# Fitting a helical minibinder to the ChsH2 zinc ribbon protein

A surface that mixes exposed hydrocarbon with polar groups poses a double problem. A binder must cover the nonpolar patches, yet compensate any hydrogen-bonding group that it strips of water. The bacterial ChsH2 rubredoxin-like zinc ribbon domain-containing protein presents such a site, with aliphatic side chains and threonines on its strands and prolines and aromatic rings in the neighbouring loops.

Target sequence: MANKVVNAAKCRKCGKLTYPTHFYCPACGATEFDAVPIEGEGRLLTWTRCYNLSLDYDDLFIALGIVEMDMGIRALGQLRIEEPRTGMRVRATVGPVRDVNGRDVYGLIFESAEPVAAEA

Starting binder, 71 residues: SEELKRFLLEMILDILYQFQIQGFSKSRESIIEVLKNILRNFEGSGIDDEVYRIIEEKYDDARDEFDRLNN

Predicted complex (target, then binder):
């Protein structure tokens, strides 16, 4: 369970990164990809609450967001942010997103990465 | 707008795979509801009937593709 990683797909022909993995590259149509770990920071483009949850969730809703990652992908994932704001800095992490029969299912989670304000 | 159609196709596919990972219901209504909410926040204004029709069309395309790959 240690070292869980969520991977983007890098097209072997043109180098375009995508997440989630597509069966064909949207830029050039090639079908062979290398795995690239999703990590680092990005900017929250937009978000919404999702209330259509399976029985695997304890919550009434979760927050979902689309993040433009500095690494060059747009990724959709769960937000663990008290007050999400469009344009805020976020950091990608991998963690439990739901529970299936007592086992955690891991997925992409975004947390706040807002810079500390300088007081001078 | 062929760029809009491509964008919507890719977005719907992204949502479908994310719902699969998250364990959400991949029903038509659930996927389209999330897409509409994201687009509303992303564009900052309402979505007209033409865009809704494109969404319905691209959902069908995306779902057929998704089902083919995960079969």

All structures and outcomes here are model predictions, so experiments might show different effects on binding.

At the start, the binder's first helix runs from target H22 and P26 past P20 and L76 to Q78. The following loop sets binder F24 among target C50, L53, Y57, I62 and L64. The second helix and the loop after it follow the target strand from L45 to T48, while the third helix reaches target F23. Each new design is made from, and compared with, the best so far, called the working design.

## F24L and S25E

Replacing binder F24 with leucine and S25 with glutamate leaves the prediction level. Of the hydrophobic cluster around the phenyl ring, the smaller leucine reaches only target I62, while loop position 25 grazes target N52 in either form. The contacts do not explain why the loss is tolerated. The starting sequence remains the working design.

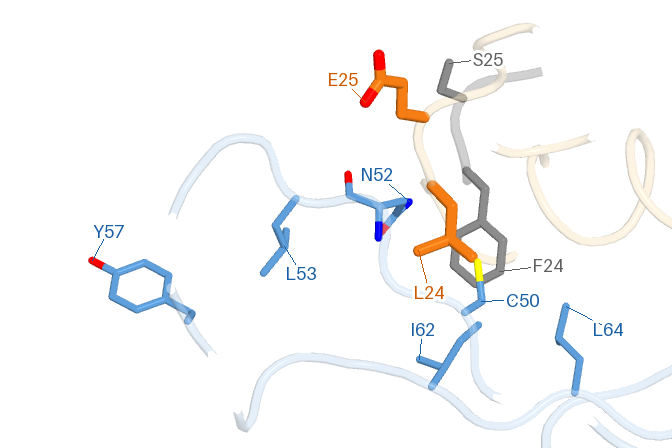
F24L and S25E near target N52, L53, Y57 and I62, with old side chains gray, new ones orange and target residues blue. Here and below, any dashes link polar atoms that lie close in one sampled model; only those that persist from model to model count as bonds in the text.

## Y17F

The Y17F design, altered in the first helix, also comes out about even and is set aside. Tyrosine rests against target P20, whereas phenylalanine only brushes target Y19. Removing the hydroxyl appears to cost little in this setting.

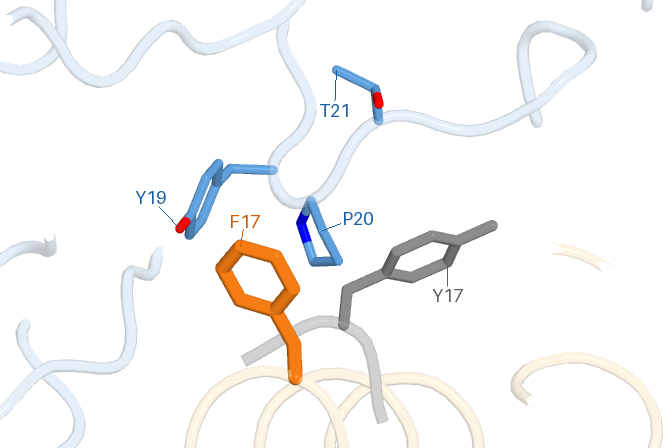
Y17F beside target Y19, P20 and T21.

## F42V

With F42V, in the loop after the second helix, the prediction hardly moves. The ring covers target L45 and T46, and valine retains only T46. A large aromatic group therefore seems dispensable here, although the working design keeps it.

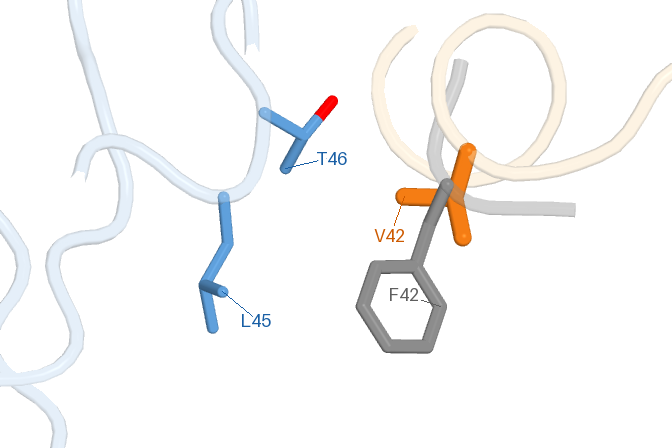
F42V beside target L45 and T46.

## M11L and D14I

Together, the first-helix replacements M11L and D14I come out level. Leucine meets target I66 just as methionine does. Isoleucine gives up the aspartate's hydrogen bond to target H22, but stays against P20 and adds L76, so new nonpolar contact may offset the polar loss. Neither is carried forward.

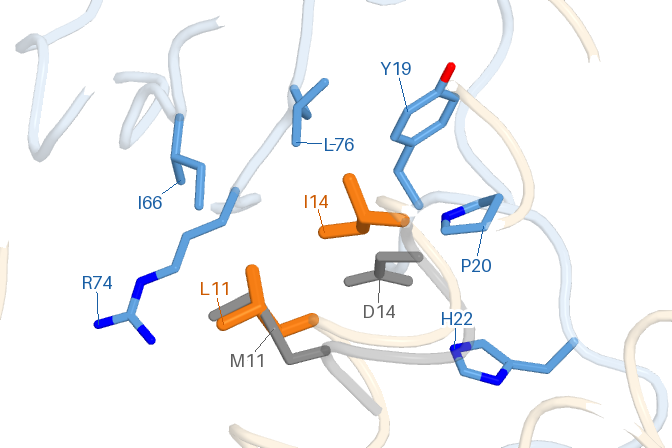
M11L and D14I among target P20, H22, I66 and L76.

## D14W and S27N

A design carrying D14W and S27N finishes neither ahead nor behind. Tryptophan spreads across target P20, I66, R74, A75 and L76, exchanging the hydrogen bond to H22 for one to the Y19 backbone. In the binder's loop, N27 merely skims target N52. A broader footprint brings no predicted advantage here, and the working design stands.

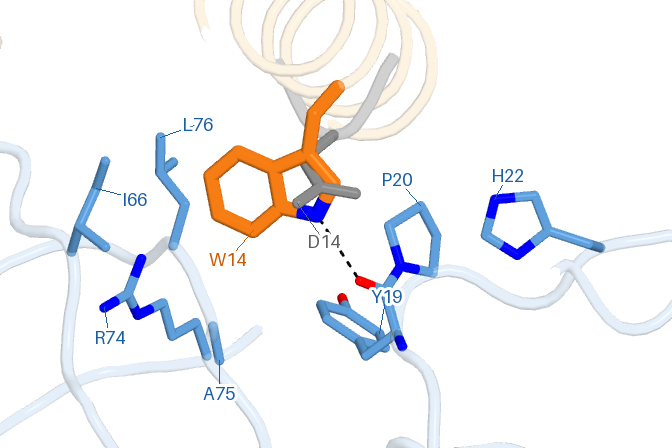
D14W among target Y19, P20, H22, I66, R74, A75 and L76.

## F7L

F7L, early in the first helix, makes no appreciable difference to the prediction and is not kept. Both side chains have only glancing contact with target R74, which suggests a position on the rim of the interface.

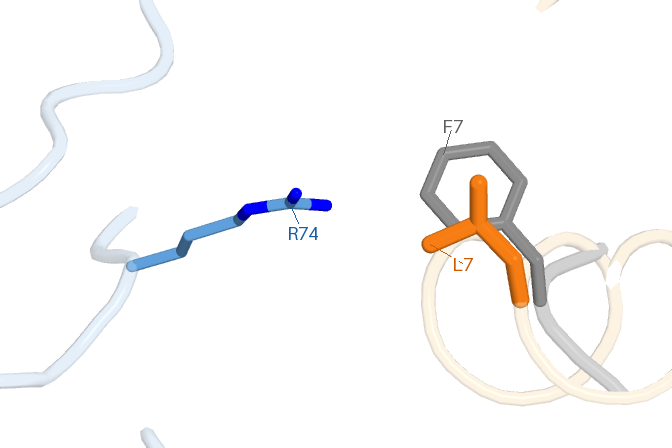
F7L near target R74.

## Q22E

The Q22E design comes out behind in the prediction and is dropped. At the end of the first helix, glutamine hydrogen-bonds to target Q78 and lies against V97, while its backbone bonds to target Y57 and R98. The variant cannot be placed reliably, so its contacts are unknown. Glutamate has nearly the same shape, but its charge and its lack of a side-chain donor may suit this spot poorly.

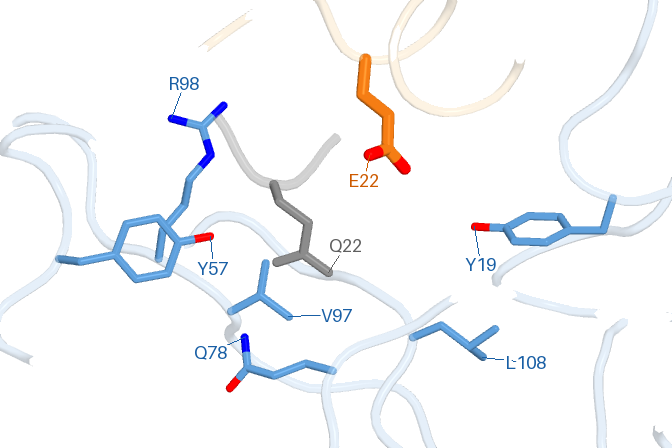
Q22E, with the variant laid onto the earlier design's pose, near target Y57, Q78, V97 and R98.

## I38L

The I38L design comes out ahead in the prediction and becomes the working design. This second-helix position keeps its backbone hydrogen bond to target T46, but the side chain leaves target I66 to lie along T46, W47 and T48. Because the two residues are isomers, shape is the likely cause: branching one carbon farther out seems to fit the strand better, and is generally easier to accommodate in a helix. Contacts also shift around binder I21 and Q22.

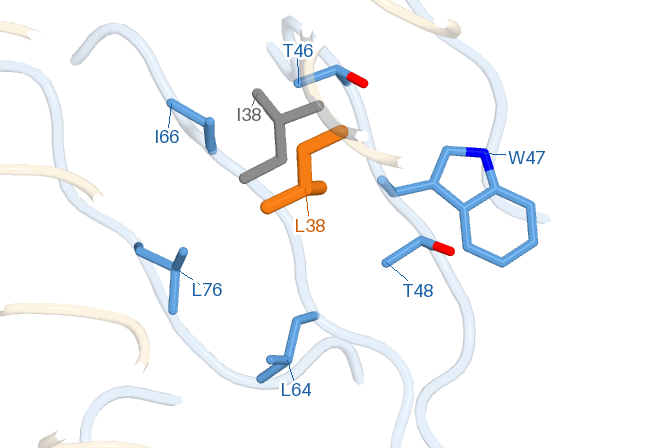
I38L beside target T46, W47, T48 and I66.

## Q18L

Q18L, in the first helix, moves the design ahead in the prediction and is retained. In the working design, glutamine lies against target L64 and L76 without a hydrogen bond to the target. Leucine keeps both neighbours and adds P20, plausibly sparing the cost of burying an amide among hydrocarbons. Elsewhere, binder E10 gains a salt bridge to target K16, and binder D14 a hydrogen bond to target H22.

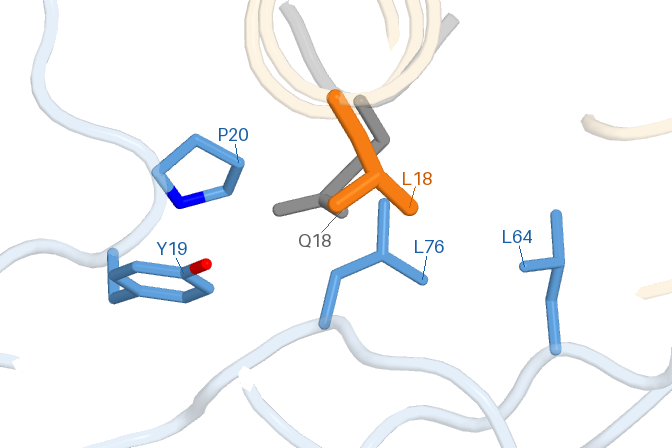
Q18L, with the old binder laid onto the new pose, among target Y19, P20, L64 and L76.

## E10N and G23R

Combining E10N with G23R puts the design far behind in the prediction. On the first helix, asparagine loses both the salt bridge to target K16 and the contact with P26. In the loop, R23 gains a backbone hydrogen bond to target S54, but binder D14, Y17 and L18 all lose interactions. The pair cannot show how the blame divides, and both replacements are discarded.

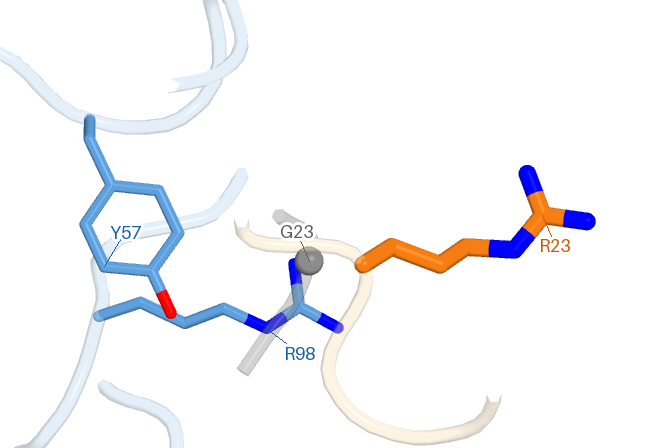
G23R near target Y57 and R98.

## L38V

With L38V, the design falls behind in the prediction. Valine preserves the backbone hydrogen bond to target T46 and still touches T46 and T48, but trades W47 for I66. Like the original isoleucine, it branches next to the backbone and misses W47, supporting the inference that leucine's shape matters. Leucine stays.

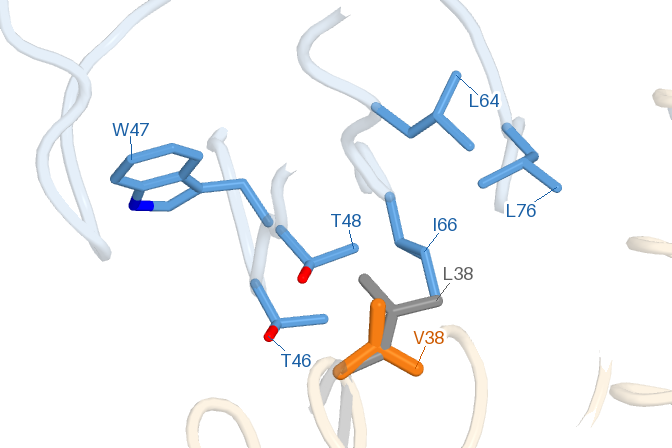
L38V beside target T46, W47, T48 and I66.

## E10Y

E10Y on its own comes out behind the working design. Tyrosine maintains contact with target P26 but cannot form the salt bridge with K16. Since asparagine also forfeits that pairing, negative charge is probably what this position contributes, and the glutamate remains.

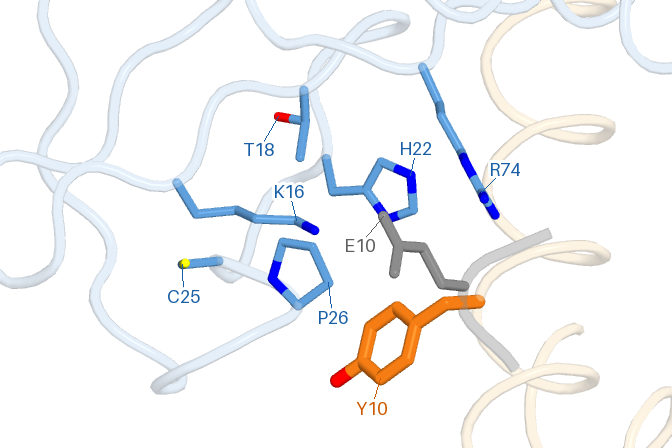
E10Y near target K16, H22 and P26.

## I21M and L69A

The prediction places I21M with L69A ahead, and both enter the working design. Binder I21 offers a backbone hydrogen bond to target R98, whereas the flexible methionine settles against target Y19 and P20. On the third helix, alanine touches target F23 and Y24, as leucine does. Better coverage of the target's Y19 and P20 rings is a plausible explanation, but neither replacement is tested alone.

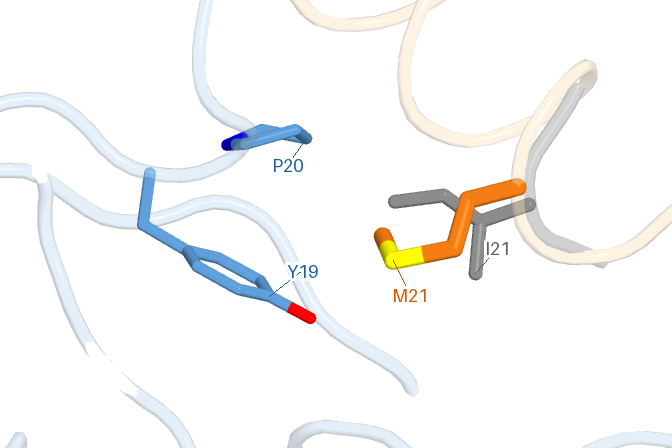
I21M beside target Y19 and P20.

## F24Y

F24Y ends level with the working design and is not adopted. Tyrosine keeps target L53 and I62, exchanges Y57 for R98 and forms a hydrogen bond to the V97 backbone. That bond may only repay the cost of removing water from the hydroxyl.

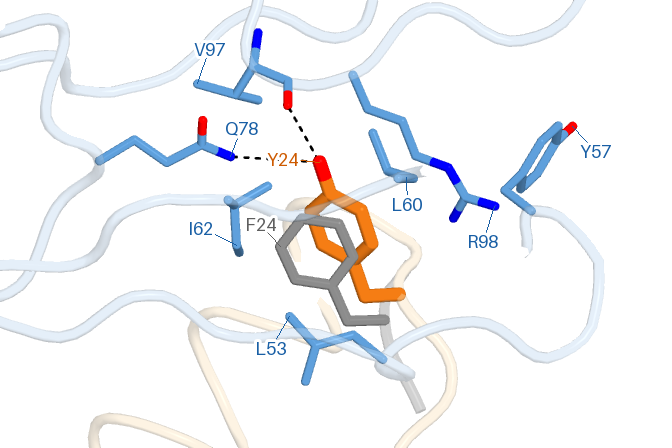
F24Y among target L53, Y57, I62, V97 and R98.

## Y17L and N37S

The design with Y17L and N37S drops behind in the prediction. By now, binder Y17 leans on target H22 and hydrogen-bonds to the backbone of target F23. Leucine touches P20 and H22 but loses that bond. On the second helix, serine hydrogen-bonds to target T48, where asparagine simply rests. The missing tyrosine bond is a possible cause, though N37S may contribute, and neither replacement is kept.

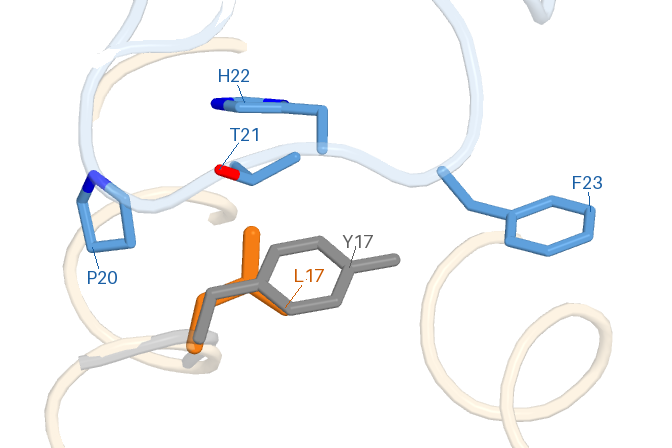
Y17L beside target P20, T21, H22 and F23.

## Y17S and F42Y

Pairing Y17S with F42Y also comes out behind, leaving the working design unchanged. Serine bonds to the backbone of target T21 instead of F23, and both it and binder L13 lose touch with target H22. Binder Y42 still covers target L45 and T46 but lacks the backbone hydrogen bond to T46. Either replacement could be responsible, although losing the ring at position 17 is common to this design and the previous one.

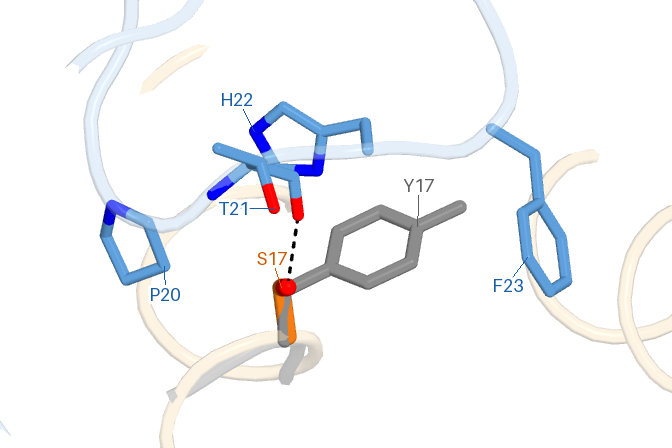
Y17S beside target P20, T21, H22 and F23.

## L35M

L35M leaves the predicted standing unchanged and is not carried forward. Neither side chain at this second-helix position makes lasting contact with the target, so the exchange of similar nonpolar residues presumably goes unfelt at the interface.

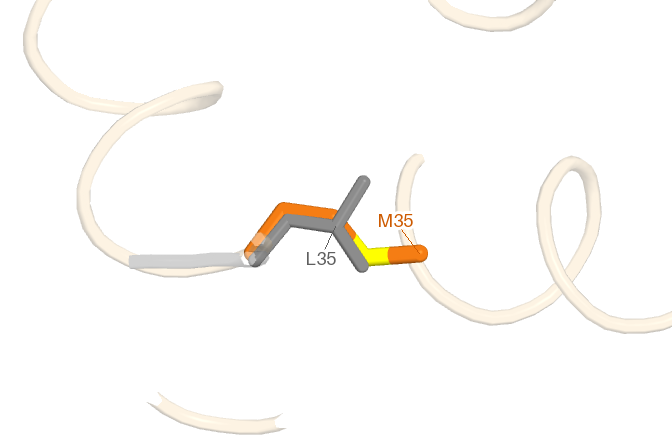
L35M, with no target residue close enough to be drawn.

## G23K

G23K lands far behind in the prediction, and glycine stays. Glycine scarcely meets target S54 and R98, while lysine bonds through its backbone to S54 and lies against R98. Farther away, however, binder E10 loses target K16 and P26, and binder L13 loses target H22. As with the design containing G23R, local gains accompany losses along the first helix. The loop may need glycine's backbone freedom, or a positive charge may be unwelcome near target R98.

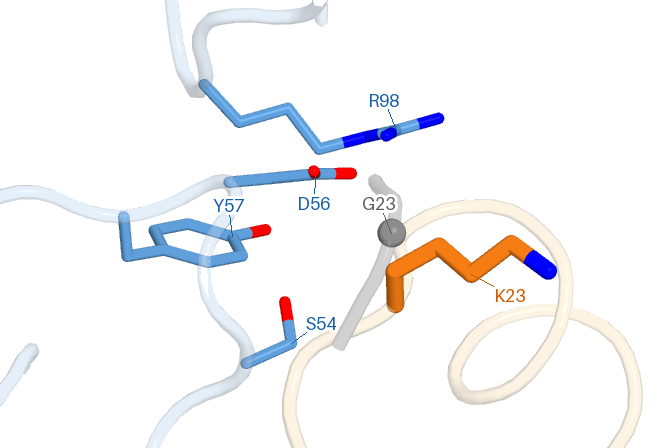
G23K near target S54, D56, Y57 and R98.

## The design with Q18L, I21M, L38 from I38L, and L69A

The best design overall carries Q18L, I21M, I38L and L69A. It comes out far ahead of the start in the prediction, and its interface is modelled with confidence.

Final sequence: SEELKRFLLEMILDILYLFQMQGFSKSRESIIEVLKNLLRNFEGSGIDDEVYRIIEEKYDDARDEFDRANN

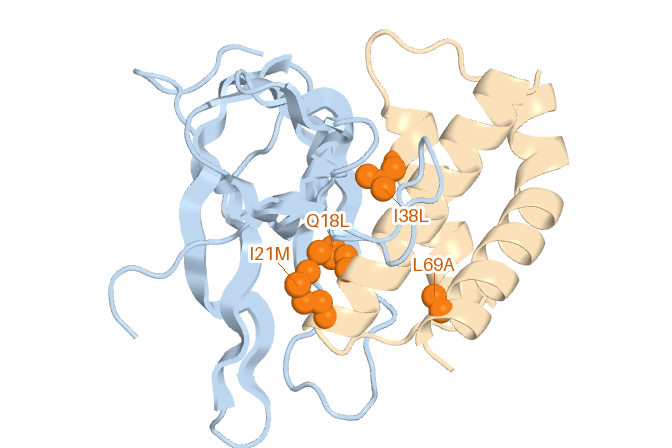
The whole final complex, with the target pale blue, the binder pale orange and the side chains that differ from the start as orange spheres.

## What this target wants from a binder

The predictions favor nonpolar side chains of a suitable shape over sheer contact area. Leucine suits binder position 18, against target P20 and L76, and position 38, along target T46 to T48. Methionine at 21, beside target Y19 and P20, and alanine at 69, beside target F23 and Y24, are favored as a pair.

Around these, the predictions favor particular polar partners: glutamate at binder position 10 for target K16, and neutral glutamine at 22 for target Q78. An aromatic residue at 17, near target H22, also appears preferable, although that evidence rests partly on paired replacements. Binder positions 14, 24 and 42 touch the target but tolerate some variation, and the replacements at peripheral positions 7 and 35 change little.

The predictions argue against removing the charge at 10, adding a negative charge at 22, or placing a β-branched residue at 38. Above all, they favor glycine at 23 over a long, positively charged side chain, even when that residue makes new contacts of its own.